The target was the bacterial transcriptional regulator MntR.

Target sequence (residues named without a prefix): MAITEAVENYLETILILSKKQPDVHAIDICSYLGYSRPTVSIILKKMKDEGLVTVDNDNHIRLTDSGLEVAERIYDRHEILSEFFEFLGVDRDTAAEDACKVEHDLSPATFRLLKEHYLKISGENKGE

Starting antibody Fv (heavy chain H: and light chain L:, each numbered sequentially): VH: QVQLQESGAELVRPGASVKLSCKASGYISINDLLNWVKQRPGQGLEWIGNINLYSGNINYNQKFKDKATLTVDKSSNTAYIQLSSPTSEDSAVYYCTRDRPIRNYWGQGTTLTVSA VL: DIQLTQSPALMSASPGEKVTMTCSASSSVYFIYWYQQKPRSSPKPWIYLTSRLKSGVPARFSGSGSGTSYSLTISSMEAEDAATYYCQQFSSSSVTFGGGTKLELK

A model of the two together, with the target as the first chain:
Amino acid sequence: MAITEAVENYLETILILSKKQPDVHAIDICSYLGYSRPTVSIILKKMKDEGLVTVDNDNHIRLTDSGLEVAERIYDRHEILSEFFEFLGVDRDTAAEDACKVEHDLSPATFRLLKEHYLKISGENKGE
Amino acid sequence: QVQLQESGAELVRPGASVKLSCKASGYISINDLLNWVKQRPGQGLEWIGNINLYSGNINYNQKFKDKATLTVDKSSNTAYIQLSSPTSEDSAVYYCTRDRPIRNYWGQGTTLTVSA
Amino acid sequence: DIQLTQSPALMSASPGEKVTMTCSASSSVYFIYWYQQKPRSSPKPWIYLTSRLKSGVPARFSGSGSGTSYSLTISSMEAEDAATYYCQQFSSSSVTFGGGTKLELK
């Protein structure tokens, strides 16, 4: 089954939460995304069945290597696009919201060139 | 392109207060943590503490809570570490680092020498 | 606070040897980060998110692990790999480094 925008958002959310706490549970995802427990449970089962996450006996959610690759890619896009829009003068909340709308739709080549341009004009090291 | 610009090397006498700086360039994320890390000659890395560049919230390693004071000037995005009553044990390289999940940066390090 | 213990503290390897060093956490962590440091240089980010190589890091390096047990592996030692390697965990409220593994060319 193809990875949907919704699945990408869940994987990104798990990555973000993992930076804040050592264990991630379904309730943390519910709180972050504003979704019901049944909705989150359905998507978690789908992601588990597709090998994107694991859920242990204590209900700790972990990204697999495949899930991490997707989460990292989308997180990078969200962060760069949000920062770029804010650099252009968009207010912080609108910049984040618009980044969410765009981050799933850019080709890899377009995003790479956009990121390179932003990092150059903002004075950030390429870090790569 | 320099992401972190650190103050220069310092030579101080014991007891003379010292303040090191680290200026962050570019966009400041809400999860933009600036850490201070100490390394004595031939020794490992010790985390001193961090400051959130956006919120100003501070976390200390308890070992350093009475030695180090962290501050930030948000108008210039410059973080500071002030070391109280320096001794020869405080002679070290002090790194500032900028940590995010996939973008992280280390400064070149500022050498502090506390001469006897 | 989470303690990170690296083993061994010191090791040597000949060119072409497989090298494995470990990082053990006192309680479970989500990710481990690895840094390479050469003499008179700042630490360089090397492996992030446990298994992801930083840009420019040779493919002979790999990172793995979960829970409390993590490792860095070099599939075939090269002279330029001689360095000290540190593991790290971090959260928004605390950061811990391991004591380091010094890898020498034999």
């Amino acid at each position: 089954m193809a990875i949907t925008e919704a699945v990408e958002n869940y994987l990104e959310t798990i990555l973000i939460l993992s930076k804040k706490q050592p264990d991630v549970h379904a309730i943390d995802i519910c709180s972050y995304l504003g979704y019901s427990r049944p909705t989150v449970s359905i998507i978690l089962k789908k992601m588990k069945d597709e090998g994107l996450v694991t859920v242990d006996n204590d209900n700790h959610i972990r990204l697999t290597d495949s899930g991490l690759e997707v989460a990292e890619r989308i997180y990078d896009r969200h962060e760069i696009l949000s920062e770029f829009f804010e650099f252009l003068g968009v207010d912080r909340d609108t910049a984040a919201e618009d980044a969410c709308k765009v981050e799933h739709d850019l080709s890899p080549a377009t995003f790479r060139l956009l990121k390179e341009h932003y990092l150059k004009i903002s004075g950030e090291n390429k870090g790569e | 392109q320099v992401q972190l610009q650190e103050s220069g090397a310092e030579l101080v006498r014991p007891g003379a207060s010292v303040k090191l700086s680290c200026k962050a360039s570019g966009y400041i994320s809400i999860n933009d943590l600036l850490n201070w890390v100490k390394q004595r000659p031939g020794q490992g890395l010790e985390w001193i503490g961090n400051i959130n560049l956006y919120s100003g919230n501070i976390n200390y390693n308890q070992k350093f809570k009475d030695k180090a004071t962290l501050t930030v000037d948000k108008s210039s995005n410059t973080a500071y570490i002030q070391l109280s009553s320096p001794t020869s044990e405080d002679s070290a390289v002090y790194y500032c680092t900028r940590d995010r999940p996939i973008r992280n940066y280390w400064g070149q390090g500022t050498t502090l020498t506390v001469s006897a | 606070d989470i303690q990170l213990t690296q083993s061994p503290a010191l090791m040597s390897a000949s060119p072409g040897e497989k090298v494995t060093m470990t990082c053990s956490a006192s309680s479970s962590v989500y990710f481990i980060y690895w840094y390479q440091q050469k003499p008179r240089s700042s630490p360089k980010p090397w492996i992030y998110l446990t298994s992801r190589l930083k840009s420019g890091v040779p493919a002979r390096f790999s990172g793995s692990g979960s829970g409390t047990s993590y490792s860095l592996t070099i599939s075939s030692m090269e002279a330029e790999d001689a360095a000290t390697y540190y593991c790290q965990q971090f959260s928004s409220s605390s950061v811990t480094f391991g004591g380091g593994t010094k890898l020498e060319l034999k």

All structures and binding changes described here were predicted computationally, not observed experimentally.

## Mutant 1: CDR-H3

H:Pro101Val replaced a proline resting against Lys19 and Tyr75. The edit was predicted to be advantageous, and this mutant became the current lead. Valine kept both contacts and reached Leu15, probably covering this partly hydrophobic helical surface more fully.

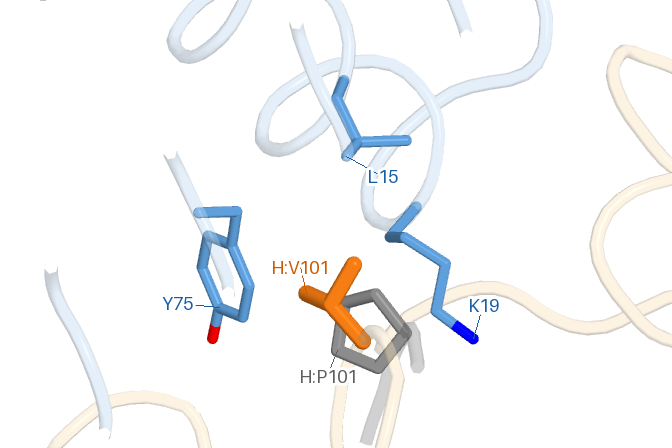
H:Pro101Val, with the old side chain gray, the new one orange, and target residues Leu15, Lys19 and Tyr75 blue. Dashes in these pictures mark polar contacts in a single prediction; the description keeps to bonds found in a majority of the models.

## Mutant 2: CDR-L1

L:Tyr30Phe removed the hydroxyl from a tyrosine that hydrogen-bonded to the Ile61 and Leu63 backbone and touched Ser18, Pro22, Val24 and Arg62. Predicted to be neutral, it was not retained. Phenylalanine preserved most of the packing, suggesting that the lost bonds contributed little.

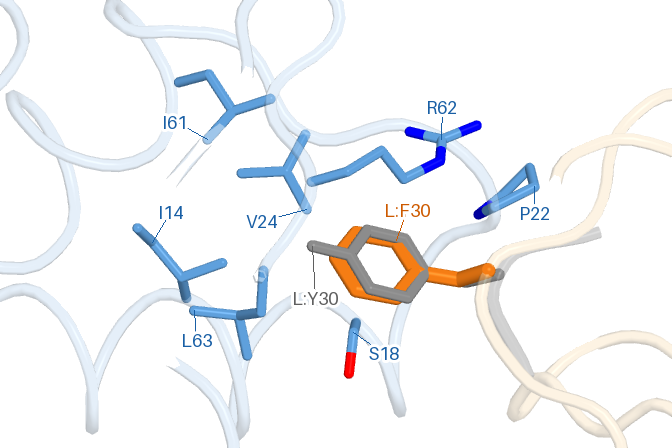
L:Tyr30Phe beside Ser18, Pro22, Val24 and Ile61 to Leu63.

## Mutant 3: CDR-L1 and CDR-L3

L:Ser28Arg, L:Tyr30Asn and L:Phe90Thr replaced a serine hydrogen-bonded to Arg62, the same tyrosine, and a ring lying against Lys19. The combination was predicted to be advantageous and was carried forward. Arginine formed a salt bridge with Asp23, asparagine bonded to the backbone of Ser18, Gln21 and Pro22, and threonine only grazed Lys19. Polar groups may suit this loop's exposed backbone, although no edit was isolated here.

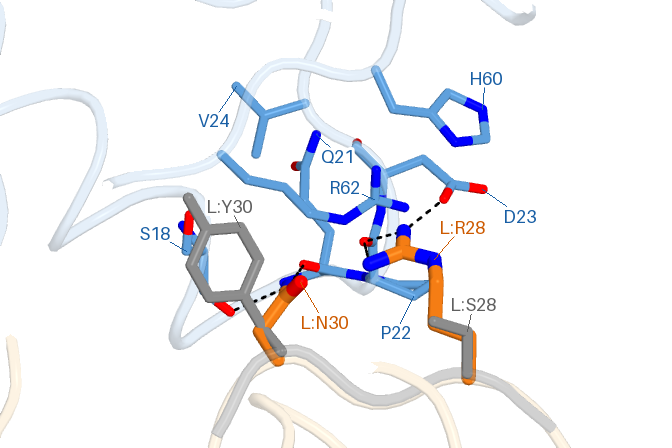
L:Tyr30Asn and L:Ser28Arg near Ser18, Gln21, Pro22, Asp23 and Arg62.

## Mutant 4: CDR-L1

L:Arg28Pro removed the arginine that engaged Asp23 and the Pro22 backbone while lying against Arg62. The prediction was that proline would be tolerated, and the current lead stood. Proline scarcely reached the target; relief of repulsion from Arg62 perhaps offset the lost bonds.

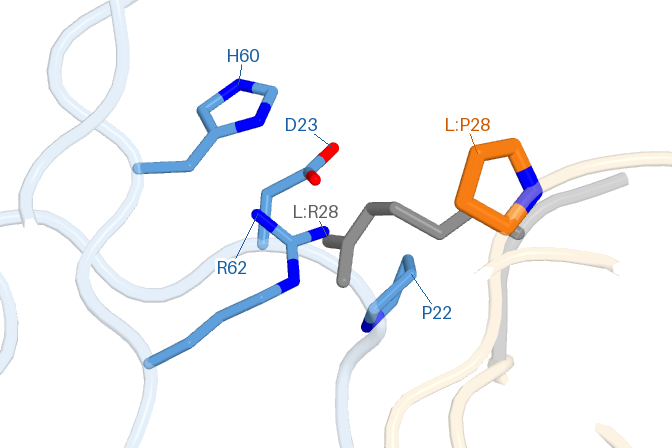
L:Arg28Pro with Pro22, Asp23, His60 and Arg62.

## Mutant 5: CDR-H2 and CDR-L1

H:Tyr54Trp, L:Asn30Met and L:Phe31His altered a contact with Arg92, the backbone-binding asparagine, and a ring covering Leu15, Ser18, Lys19 and Leu68. Together they were predicted to be damaging and were discarded. Tryptophan still met Arg92 and methionine packed broadly, but the asparagine's bonds disappeared and histidine merely brushed Ser18. Either light-chain loss could have been responsible.

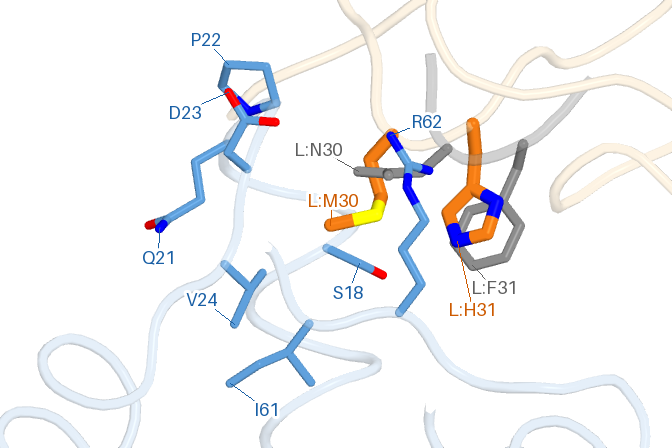
L:Asn30Met and L:Phe31His near Ser18, Gln21, Pro22 and Arg62.

## Mutant 6: CDR-H3

H:Asp99Glu lengthened the acidic side chain paired with Lys19. Predicted binding was essentially unchanged, so aspartate stayed. Glutamate preserved the salt bridge, suggesting that either length could place the charge adequately.

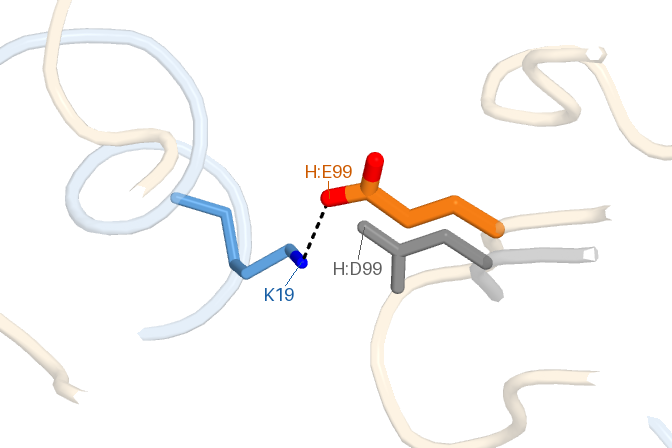
H:Asp99Glu beside Lys19.

## Mutant 7: CDR-H2 and CDR-H3

H:Tyr54Arg, H:Arg100Asn and H:Asn104Ala replaced the tyrosine against Arg92, an arginine salt-bridged to Glu79 and Glu83, and an asparagine without lasting target contact. This set, predicted to be advantageous, became the current lead. H:Asn100 touched Tyr75 and hydrogen-bonded to Glu79 and, through its backbone, Lys19. Neighbouring H:Val101 gained contact with Ile16 and a backbone bond to Tyr75. H:Arg54 lay against like-charged Arg92, and H:Ala104 remained unengaged. A closer CDR-H3 fit may have outweighed the lost salt bridges.

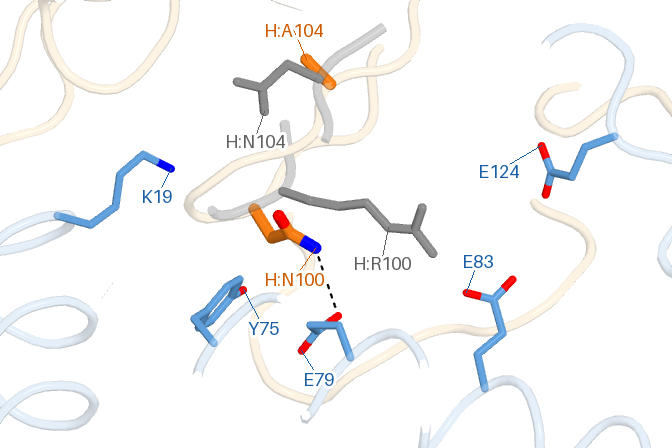
H:Arg100Asn and H:Asn104Ala with Lys19, Tyr75, Glu79 and Glu83.

## Mutant 8: CDR-H3

H:Val101Glu introduced a charge where valine nestled among Leu15, Ile16, Lys19 and Tyr75. It was predicted to be strongly damaging and was dropped. Glutamate bonded to Tyr75 but lost Leu15 and Lys19, and stripping water from a carboxylate here was probably costly.

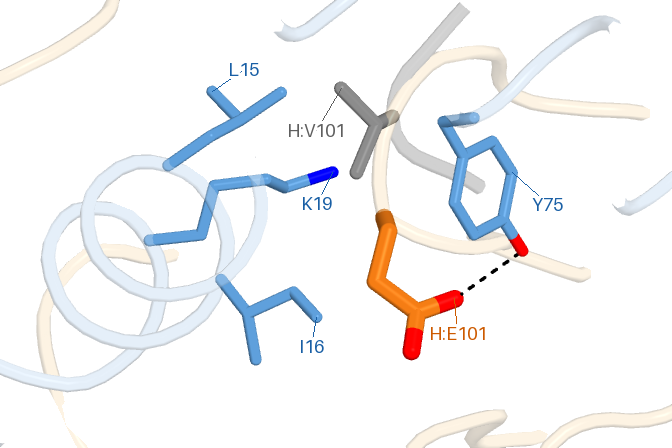
H:Val101Glu among Leu15, Ile16, Lys19 and Tyr75.

## Mutant 9: CDR-H1

H:Tyr27Thr shortened a residue lying along Ser82, Glu83 and Glu86. Although predicted to be tolerated, it was not adopted. Threonine still touched both glutamates, so the ring appeared dispensable.

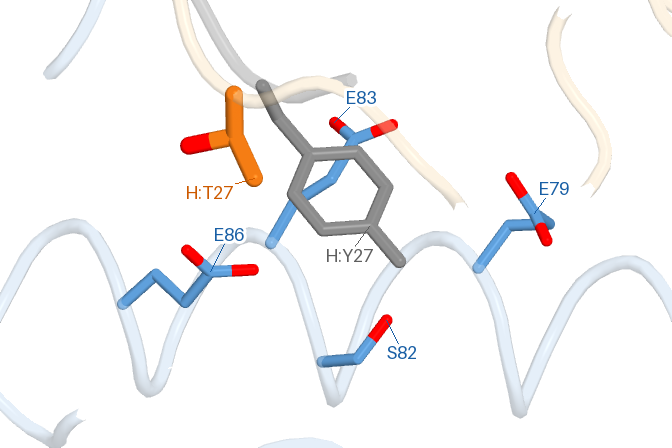
H:Tyr27Thr alongside Ser82, Glu83 and Glu86.

## Mutant 10: CDR-L3

L:Thr90Phe restored the original residue where threonine now touched Lys19 and bonded to its backbone. A strongly damaging effect was predicted, and threonine was kept. Phenylalanine still contacted Lys19, but that bond vanished, as did the H:Asp99 salt bridge and the H:Val101 bond to Tyr75. The bulkier ring probably disturbed the neighbouring CDR-H3.

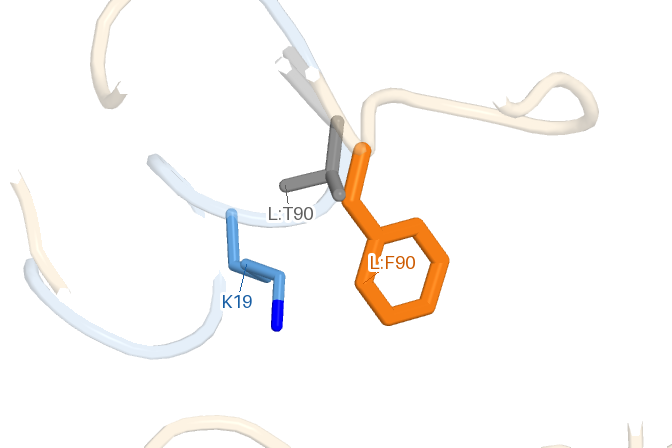
L:Thr90Phe next to Lys19.

## Mutant 11: CDR-H1, CDR-H3 and CDR-L1

H:Tyr27Asn, H:Arg103Tyr and L:Phe31Gly replaced the tyrosine along Glu83 and Glu86, an arginine paired with Asp76, and the ring over Leu15, Ser18 and Leu68. The mutant was predicted to be severely damaging and was set aside. Asparagine retained both glutamates, tyrosine exchanged the salt bridge for a hydrogen bond, and glycine lost contact. CDR-H3 also lost bonds to Lys19. Uncovering the leucines plausibly contributed, as in mutant 5.

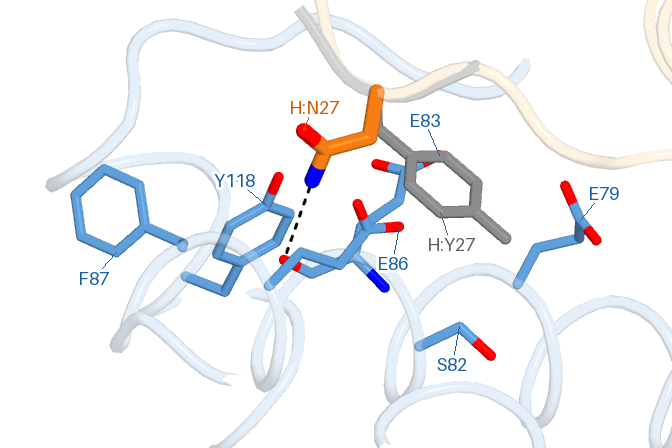
H:Tyr27Asn near Ser82, Glu83 and Glu86.

## Mutant 12: CDR-H1, CDR-L2 and CDR-L3

H:Asn31Ser, L:Arg52Leu and L:Ser91Ala changed residues that respectively touched Tyr75, paired with Glu72 and bonded backbone to backbone with Gln21. These edits were predicted to be damaging, and none was kept. Serine bonded to Tyr75, but leucine met Glu72 without a complementary charge and alanine lost the Gln21 bond. Either loss may have mattered.

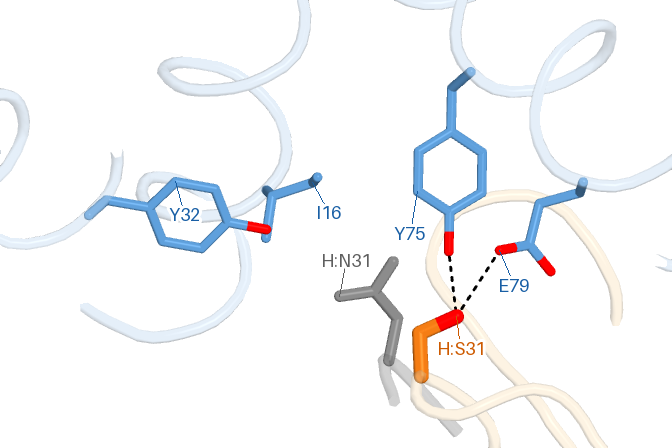
H:Asn31Ser with Ile16, Tyr32, Tyr75 and Glu79.

## Mutant 13: CDR-H2, CDR-H3 and CDR-L2

H:Arg54Tyr, H:Asp99Glu and L:Lys54Ala replaced the arginine against Arg92, the partner of Lys19, and a lysine lacking stable contact. They were predicted to be tolerated, leaving the current lead in place. The Arg92 packing and Lys19 salt bridge persisted, hinting that H:Arg54 had been inessential to mutant 7.

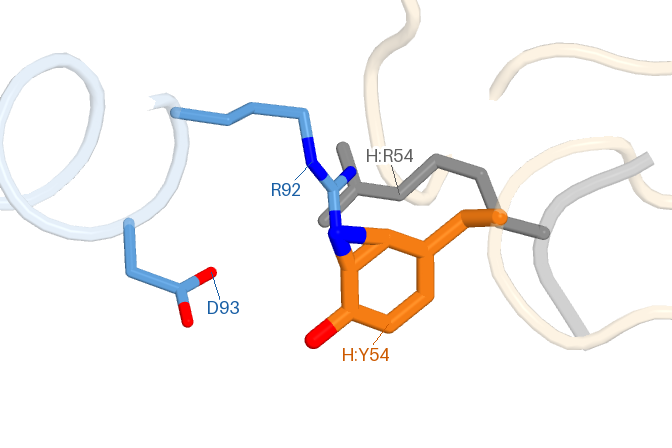
H:Arg54Tyr beside Arg92 and Asp93.

## Mutant 14: CDR-L2

L:Ser55His changed a serine that only skimmed Glu128. The predicted effect was neutral, and serine remained. Histidine found no lasting partner, consistent with a peripheral position.

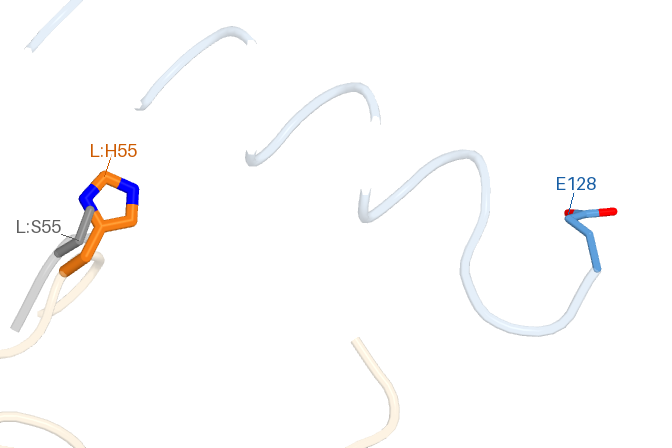
L:Ser55His near Glu128.

## Mutant 15: CDR-H3 and CDR-L3

H:Val101Lys, H:Ile102Glu and L:Ser91Gly replaced the valine among Leu15, Ile16, Lys19 and Tyr75, an isoleucine against Tyr75 and Asp76, and the serine bonded to Gln21. Predicted to be strongly damaging, the set was rejected. The antibody shifted: lysine retained only Tyr75, glutamate disengaged and glycine lost Gln21. Charges probably suited this hydrophobic loop tip poorly, though the edits were not separated.

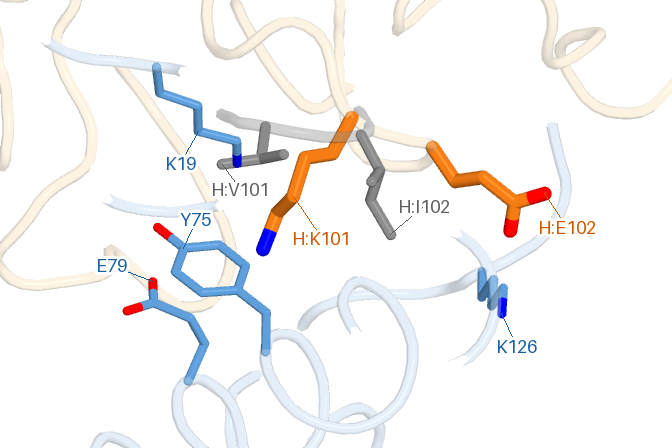
H:Val101Lys and H:Ile102Glu near Lys19, Tyr75 and Glu79, with the old binder superimposed on the new pose.

## The resulting design

Mutant 7 was the best overall and was predicted to bind far better than the starting antibody, with a confidently modelled interface. It carried H:Tyr54Arg, H:Arg100Asn, H:Pro101Val, H:Asn104Ala, L:Ser28Arg, L:Tyr30Asn and L:Phe90Thr.

Final sequence: VH: QVQLQESGAELVRPGASVKLSCKASGYISINDLLNWVKQRPGQGLEWIGNINLRSGNINYNQKFKDKATLTVDKSSNTAYIQLSSPTSEDSAVYYCTRDNVIRAYWGQGTTLTVSA VL: DIQLTQSPALMSASPGEKVTMTCSASSRVNFIYWYQQKPRSSPKPWIYLTSRLKSGVPARFSGSGSGTSYSLTISSMEAEDAATYYCQQTSSSSVTFGGGTKLELK

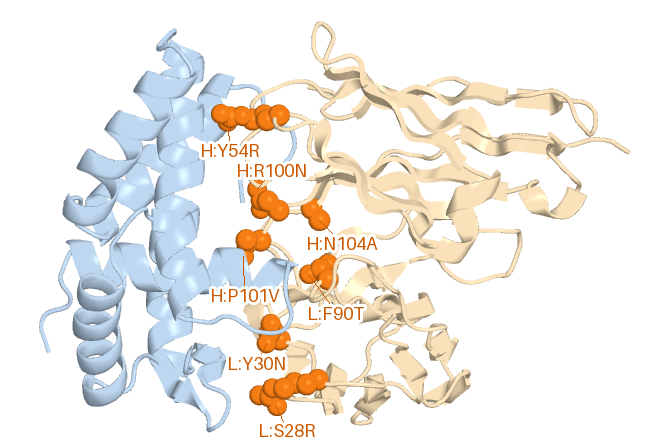
The final complex, with MntR pale blue, the binder pale orange and side chains differing from the start as orange spheres.

The predictions favored hydrophobic side chains at H:101, H:102 and L:31, together covering Leu15, Ile16, Leu68 and Tyr75. Around Lys19, they favored a small polar threonine at L:90 and accepted either acidic residue at H:99. Evidence from combined edits also supported hydrogen-bonding asparagines at H:100 and L:30, and arginines at L:52 and H:103 facing Glu72 and Asp76. H:27, H:54, L:28 and L:55 appeared permissive. The changes to avoid were charge at H:101, aromatic bulk at L:90 and, less certainly, loss of the phenylalanine at L:31.